Biochemist: The target is TreC, from Twortvirinae: MYKLKGEISMITEKQNNIINVLENEGLEVDGSQGYYIIQDSEGHSITMDFVEDYYAEILDNDLRATTVSLDQEHLLLTEVLDALDYDFEEVL

The starting nanobody, numbered sequentially like the target, is: QVQLQESGGGLVQAGGSLRLSCAASGNIDRIAFMGWYRQAPGKERELVASILVSGRAIYADSVKGRFTISRDNAKNTVYLQMNSLKPEDTAVYYCAADTGPVGFRYLSDEEAYDYWGQGTQVTVSS

In silico complex, binder last:
Amino acid sequence: MYKLKGEISMITEKQNNIINVLENEGLEVDGSQGYYIIQDSEGHSITMDFVEDYYAEILDNDLRATTVSLDQEHLLLTEVLDALDYDFEEVL
Amino acid sequence: QVQLQESGGGLVQAGGSLRLSCAASGNIDRIAFMGWYRQAPGKERELVASILVSGRAIYADSVKGRFTISRDNAKNTVYLQMNSLKPEDTAVYYCAADTGPVGFRYLSDEEAYDYWGQGTQVTVSS
Repeated sequence: MYKLKGEISMITEKQNNIINVLENEGLEVDGSQGYYIIQDSEGHSITMDFVEDYYAEILDNDLRATTVSLDQEHLLLTEVLDALDYDFEEVL
Repeated sequence: QVQLQESGGGLVQAGGSLRLSCAASGNIDRIAFMGWYRQAPGKERELVASILVSGRAIYADSVKGRFTISRDNAKNTVYLQMNSLKPEDTAVYYCAADTGPVGFRYLSDEEAYDYWGQGTQVTVSS
């Protein structure tokens, strides 16, 4: 991990592992510098921010959010998948 | 364990501005959302704005373009800049915070917020 500018290598190894977990599940992860859009194959999307080096903040359509420790990769994946299922449902 | 203290309320003429502040203190591990609610006499308490650690924010439709929420994570403090104030903005404004347990919570749901301030009165005269 480098603290210099440049190659968008400002994320930690643990943060990079989270991206790999999401991509291995078949999700598309696009972004840089700790901010990402996560999309499923149906085009549903949510956003994820890495915050305070230890957490991911996940925001679903500016309506609801959760924060998950990067040590809990399985839980983070579960929360992302759950959010993507709710992404298209309108709240009346 | 977490205490929220609002400041900055008061009396202001329509068209004027106020800036509210809310500082969190106590045994703070982490605060996931901070936000502002308001309650006018005879009305239900409603979300005004909420902000995440990342700086992402949501607003009630009635305040979009006039109010700006911001936060200083190092100070555990949230601010509400209120511009172009109208008499219908008159209310008690409450600061609220969620301490970030795992699980999605709706930012507009009062039950998402674990801690609440005592409220600060904002009165907008015509």

Structural biologist: Every structure and every effect on binding discussed here is predicted, not measured.

Biochemist: What happens with I58N in the binder's CDR2 and F104Y in CDR3?

Structural biologist: The pair is computed to be strongly unfavorable, so the start remains the incumbent. Binder I58 only grazes target D62, whereas F104 lies among target I58, R64, A65, T66, E79 and A83, between strands and helix. Both mutations add polarity, but the complex cannot be placed reliably, and neither can be singled out.

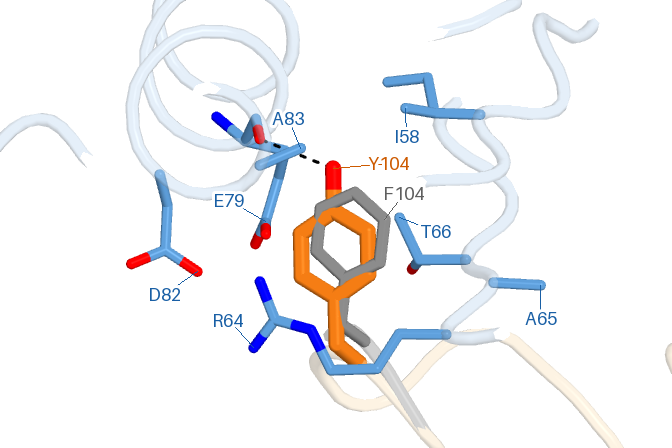
F104Y is shown near target I58, T66, E79 and A83, with the old side chain gray, the new one orange and target residues blue. These views use one predicted model apiece and draw its polar contacts as dashes; some don't hold up in repeat predictions, and the text doesn't count them.

Biochemist: And L52F, in CDR2?

Structural biologist: It is computed to be very unfavorable and is dropped. The leucine rests against target strand residues E57, L59 and A65. With phenylalanine, no dependable binding mode emerges, perhaps because a rigid ring fits poorly there.

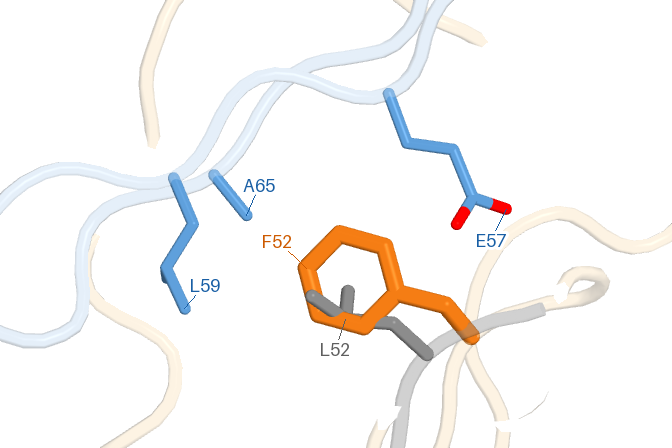
L52F is shown with target E57, L59 and A65.

Biochemist: What about R30L, in CDR1?

Structural biologist: That is computed to be favorable and becomes the incumbent. Leucine touches target Y55 and T67, as arginine did, and binder Y106 gains a hydrogen bond to target Y86. A compact hydrophobic group may suit the tyrosine ring and threonine methyl better than a long, charged one.

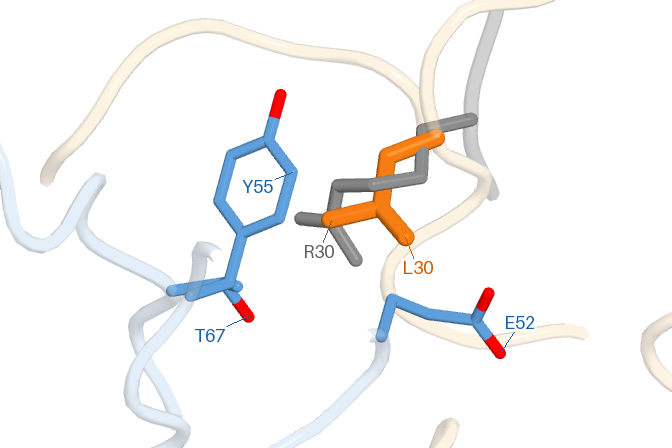
R30L is shown with target E52, Y55 and T67.

Biochemist: How do S54R in CDR2 and L107I in CDR3 fare?

Structural biologist: Together they are computed to be highly unfavorable, and neither stays. Binder S54 sits against target D49 and hydrogen-bonds to E57, while L107 pairs its backbone with target L63 and contacts A65. The modelled arrangement becomes too uncertain to say whether the added length or the altered branching matters.

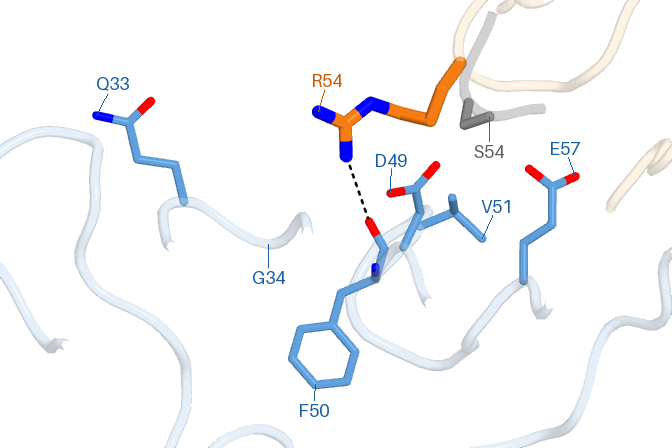
S54R is shown with target D49, V51 and E57.

Biochemist: Suppose the binder takes L52H and F104R.

Structural biologist: The combination is computed to be very unfavorable and is discarded. L52 covers target L59 and A65, and F104 reaches I58 and A83. Polar replacements plausibly suit these partly hydrophobic surfaces badly, though there is no trustworthy complex to inspect.

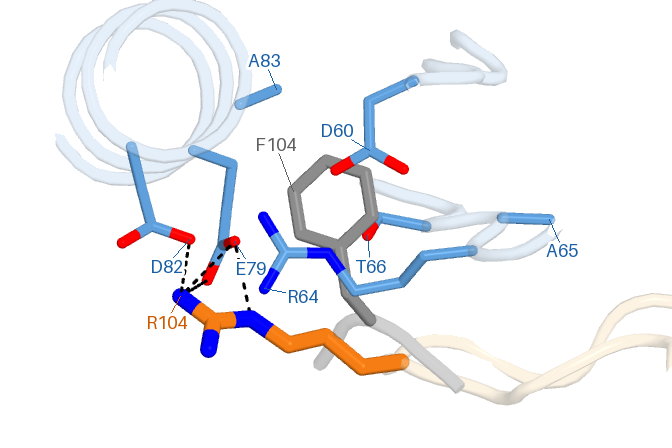
F104R is shown with target D60, R64, E79 and A83.

Biochemist: What do L107F and D114N do in CDR3?

Structural biologist: They are computed to be favorable, and both enter the incumbent. F107 keeps the backbone bond to target L63 and the A65 contact, and spreads over L59, D62, L63 and R64. Binder F104 also reaches target D60, although binder R56 loses its hydrogen bond to T47. Position 114 makes no lasting contact either way. The broader ring is a plausible explanation, but removing a negative charge could also help against this acidic target.

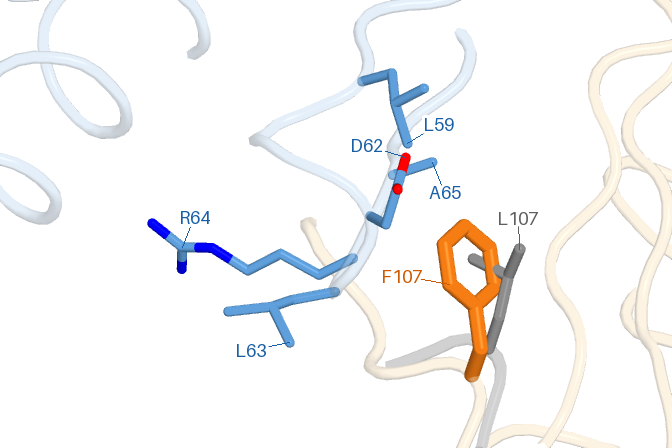
L107F is shown with target L59, D62, L63, R64 and A65.

Biochemist: And R105F with Y106W, in the same loop?

Structural biologist: This design is computed to be strongly unfavorable, leaving the incumbent in place. Binder R105 pairs its backbone with target A65, and Y106 leans on L63 and R64. With both changed, the prediction settles on no credible arrangement.

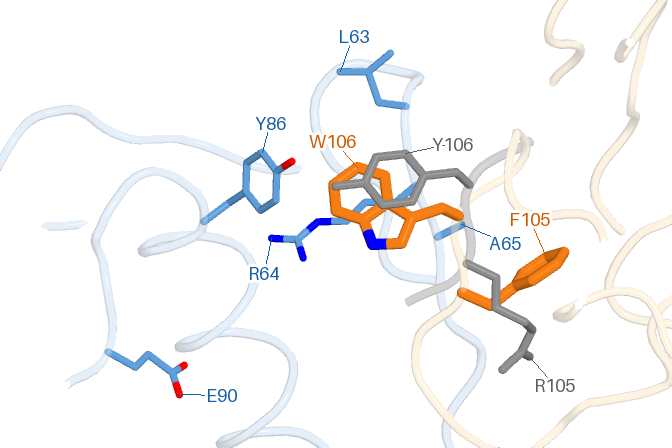
Y106W and R105F are shown with target L63, R64, A65 and Y86.

Biochemist: What does Y106W do alone?

Structural biologist: It is computed to be about neutral and is not kept. Tryptophan retains target L63 and R64 and extends to Y86 and F88, while binder R56 regains its bond to T47. There seems to be room for a larger ring, but the extra contact brings no clear benefit.

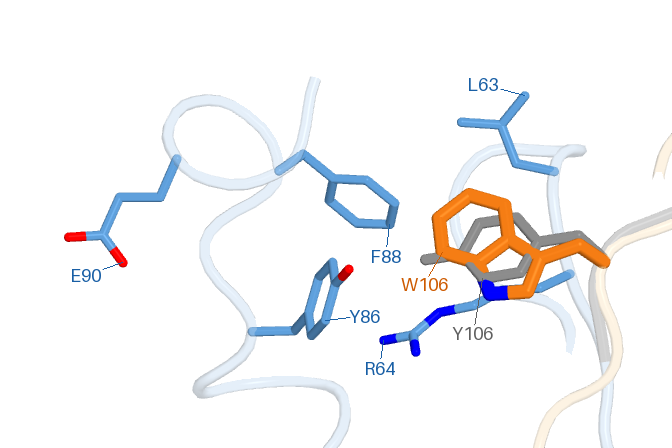
Y106W is shown with target L63, R64, Y86 and F88.

Biochemist: And R105F alone?

Structural biologist: That is computed to be very unfavorable, so arginine stays. The backbone bond to target A65 survives, but binder V102 loses the target helix residues L75 and E79. Arginine may support the loop's shape or offer useful positive charge. This mutation could account for the paired result by itself.

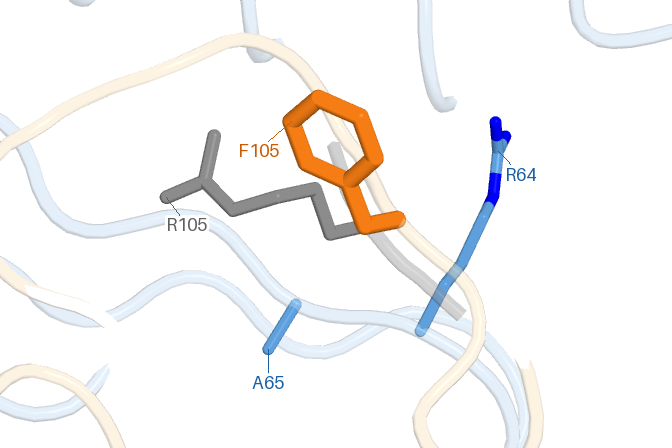
R105F is shown with target R64 and A65.

Biochemist: What if V53L, in CDR2, accompanies Y106W?

Structural biologist: The effect is computed to be roughly neutral, and the incumbent stands. Like valine, binder L53 contacts target V51 and E52 and bonds through its backbone to E57. W106 again reaches target Y86 and F88, but binder L30 loses T67 and F104 loses D60, possibly offsetting any gain.

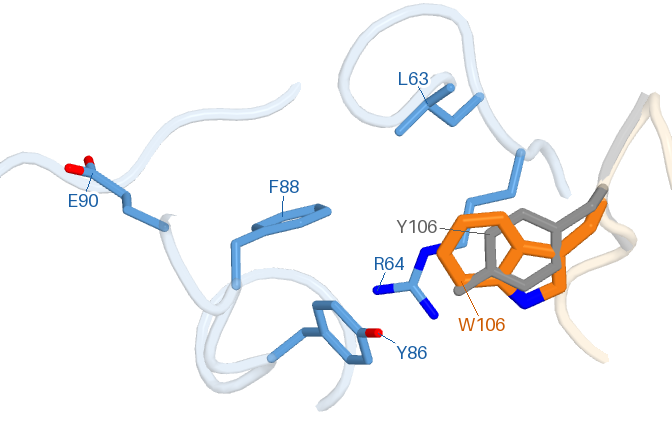
Y106W is shown with target L63, R64, Y86 and F88.

Biochemist: How does V53L fare by itself?

Structural biologist: Alone it is computed to be favorable, and it is carried forward. Leucine keeps target V51 and the backbone bond to E57 but no longer touches E52. It may fit better against V51, though the contacts do not really explain the gain. The benefit is not apparent alongside W106, so effects need not add up.

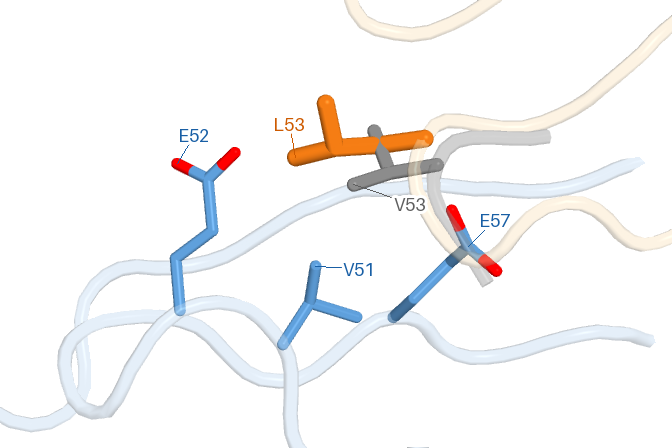
V53L is shown with target V51, E52 and E57.

Biochemist: What about the binder's F107W?

Structural biologist: It is computed to make little difference, so phenylalanine remains. Tryptophan trades the broad contact and the backbone pairing with target L63 for a hydrogen bond to the D62 backbone. Meanwhile binder R56 leaves target Y35 and forms a salt bridge with D62, and framework N73 meets target E52. These changes may roughly cancel.

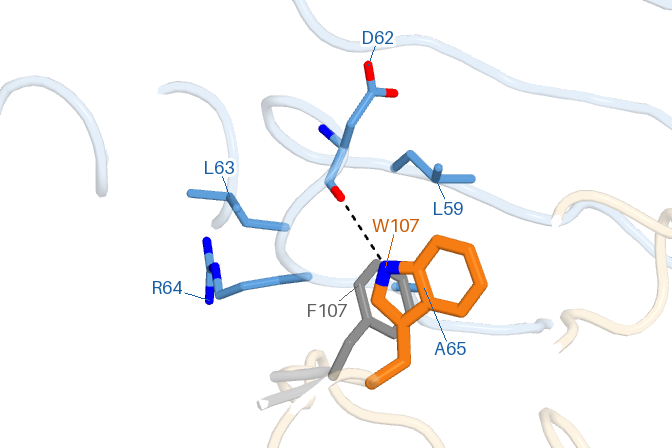
F107W is shown with target L59, D62, L63, R64 and A65.

Biochemist: And S54R without a partner mutation?

Structural biologist: S54R is computed to be strongly unfavorable and is left out. Serine fits beside target D49 while hydrogen-bonding to E57, and arginine yields no reliable complex. Those acidic neighbors might seem to invite a positive charge, but space probably matters more here.

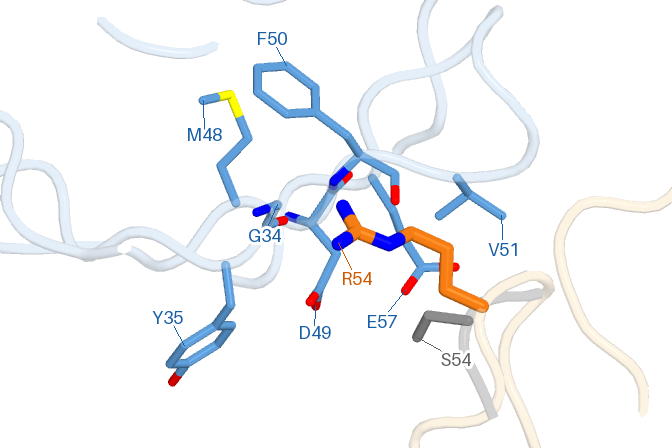
S54R, laid onto the earlier design's pose, is shown with target Y35, D49, V51 and E57.

Biochemist: What comes of F33I in CDR1 with R105Q?

Structural biologist: They are computed to be highly unfavorable, and both are dropped. Binder position 33 loses its faint contact with target A65. Q105 keeps the backbone bond to A65, yet binder V102 loses target V68 and E79. That echoes R105F and suggests arginine helps position the loop, although F33I may contribute.

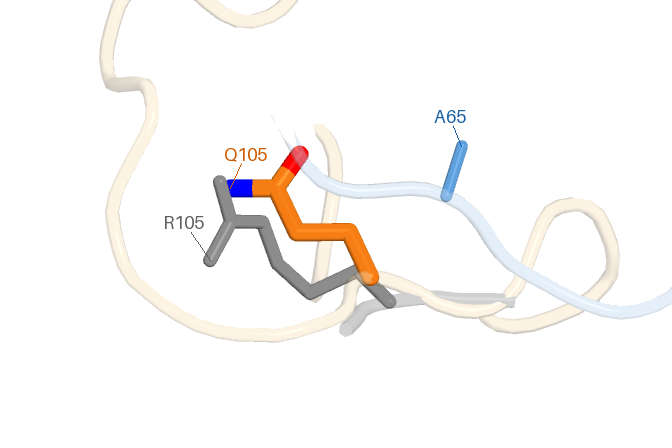
R105Q is shown with target A65.

Biochemist: How about L30Y with S54F?

Structural biologist: This pair is computed to be very unfavorable, and the incumbent holds. No convincing pose remains to replace binder L30's contacts with target Y55 and T67 or S54's bonds to E57. Crowding at 54 would agree with the arginine result, but the tyrosine's share is unknown.

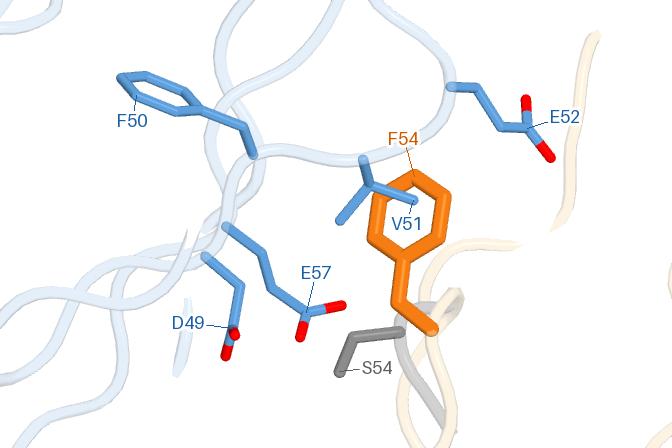
S54F, laid onto the earlier design's pose, is shown with target D49, V51 and E57.

Biochemist: And L30F with F107M?

Structural biologist: These are computed to be strongly unfavorable and are not adopted. Binder F30 still meets target Y55 and T67, but M107 only brushes L59 and L63 and loses the backbone pairing. That loss looks the likelier cause, though neither mutation is isolated.

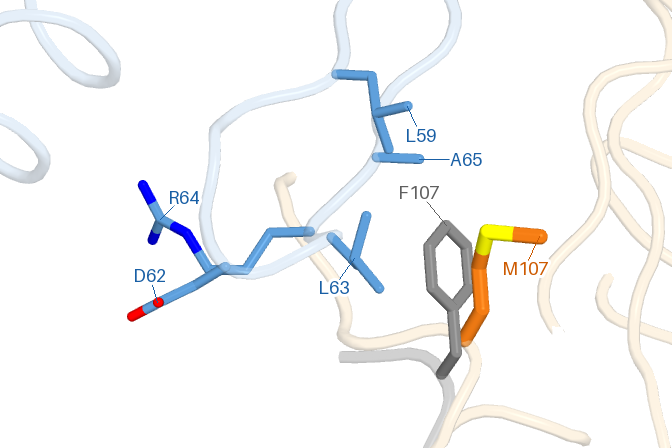
F107M is shown with target L59, D62, L63, R64 and A65.

Biochemist: What does F104Y do on its own?

Structural biologist: It is computed to be unfavorable, so the incumbent keeps phenylalanine. Tyrosine retains most contacts and hydrogen-bonds to the backbone of target E79, but loses D60. The new bond may not repay the cost of fitting a hydroxyl against the helix.

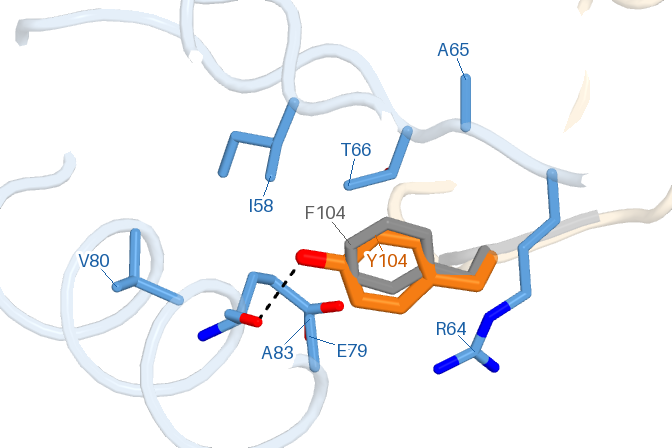
F104Y is shown with target I58, T66, E79 and A83.

Biochemist: And V102F together with F104Y?

Structural biologist: That is computed to be very unfavorable and is set aside. Binder Y104 behaves as before. Valine at 102 nestles against target V68, L75 and E79, whereas phenylalanine merely skims T66, T67, V68 and Q72. The penalty exceeds that of F104Y alone, suggesting the ring is too large for valine's niche.

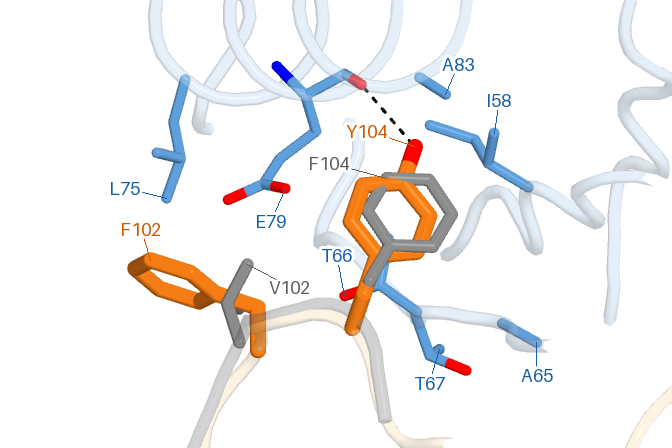
F104Y and V102F are shown with target T66, T67, L75, E79 and A83.

Biochemist: What about F104M with Y106R?

Structural biologist: The pair is computed to be favorable and becomes the incumbent. Binder M104 keeps phenylalanine's contacts except target E79. R106 still lies against L63 and R64, and adds a salt bridge to D62 and hydrogen bonds to the D62 backbone and Y86. Binder I58 gains target L63, while F107 loses D62 and R64, and R56 loses L59. Flexible methionine and the new charge pairing could both help, but their effects cannot be separated.

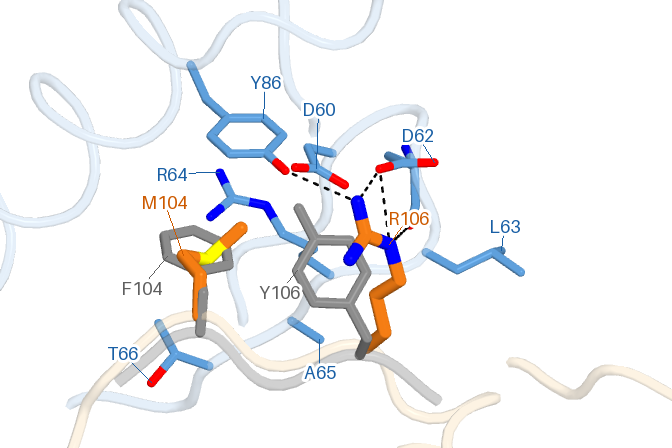
F104M and Y106R are shown with target D60, D62, L63, R64 and Y86.

Biochemist: Which design is best overall?

Structural biologist: This one, carrying R30L, V53L, F104M, Y106R, L107F and D114N. It is computed to be much more favorable than the start, with a confidently predicted interface: QVQLQESGGGLVQAGGSLRLSCAASGNIDLIAFMGWYRQAPGKERELVASILLSGRAIYADSVKGRFTISRDNAKNTVYLQMNSLKPEDTAVYYCAADTGPVGMRRFSDEEAYNYWGQGTQVTVSS

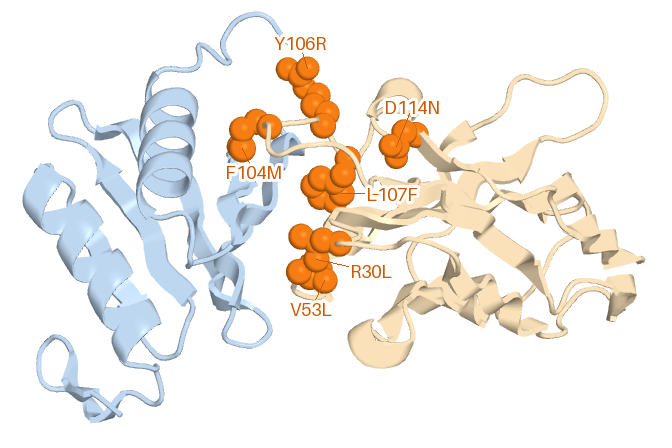
The final complex shows the target in pale blue, the binder in pale orange and side chains differing from the start as orange spheres.

Biochemist: So what does this target want from a binder?

Structural biologist: The predictions favor backbone hydrogen bonds from binder 53 and 54 to target E57, and from 103, 105 and 107 to T66, A65 and L63. Around these, they favor leucine at binder 30 against target Y55 and T67, at 52 against L59 and A65, and at 53 against V51. Small side chains suit two spots: serine at 54 beside target D49 and E57, and valine at 102 against V68 and L75.

Binder 104 does best with a nonpolar group between strands and helix, and 107 with an aromatic ring near target L63. Arginine is favored at 105 and, at least alongside M104, at 106 facing target D62. The predictions argue against rings at 52 and 102, bulk at 54, a hydroxyl at 104 and replacing R105, and they do not reward extra contact for its own sake.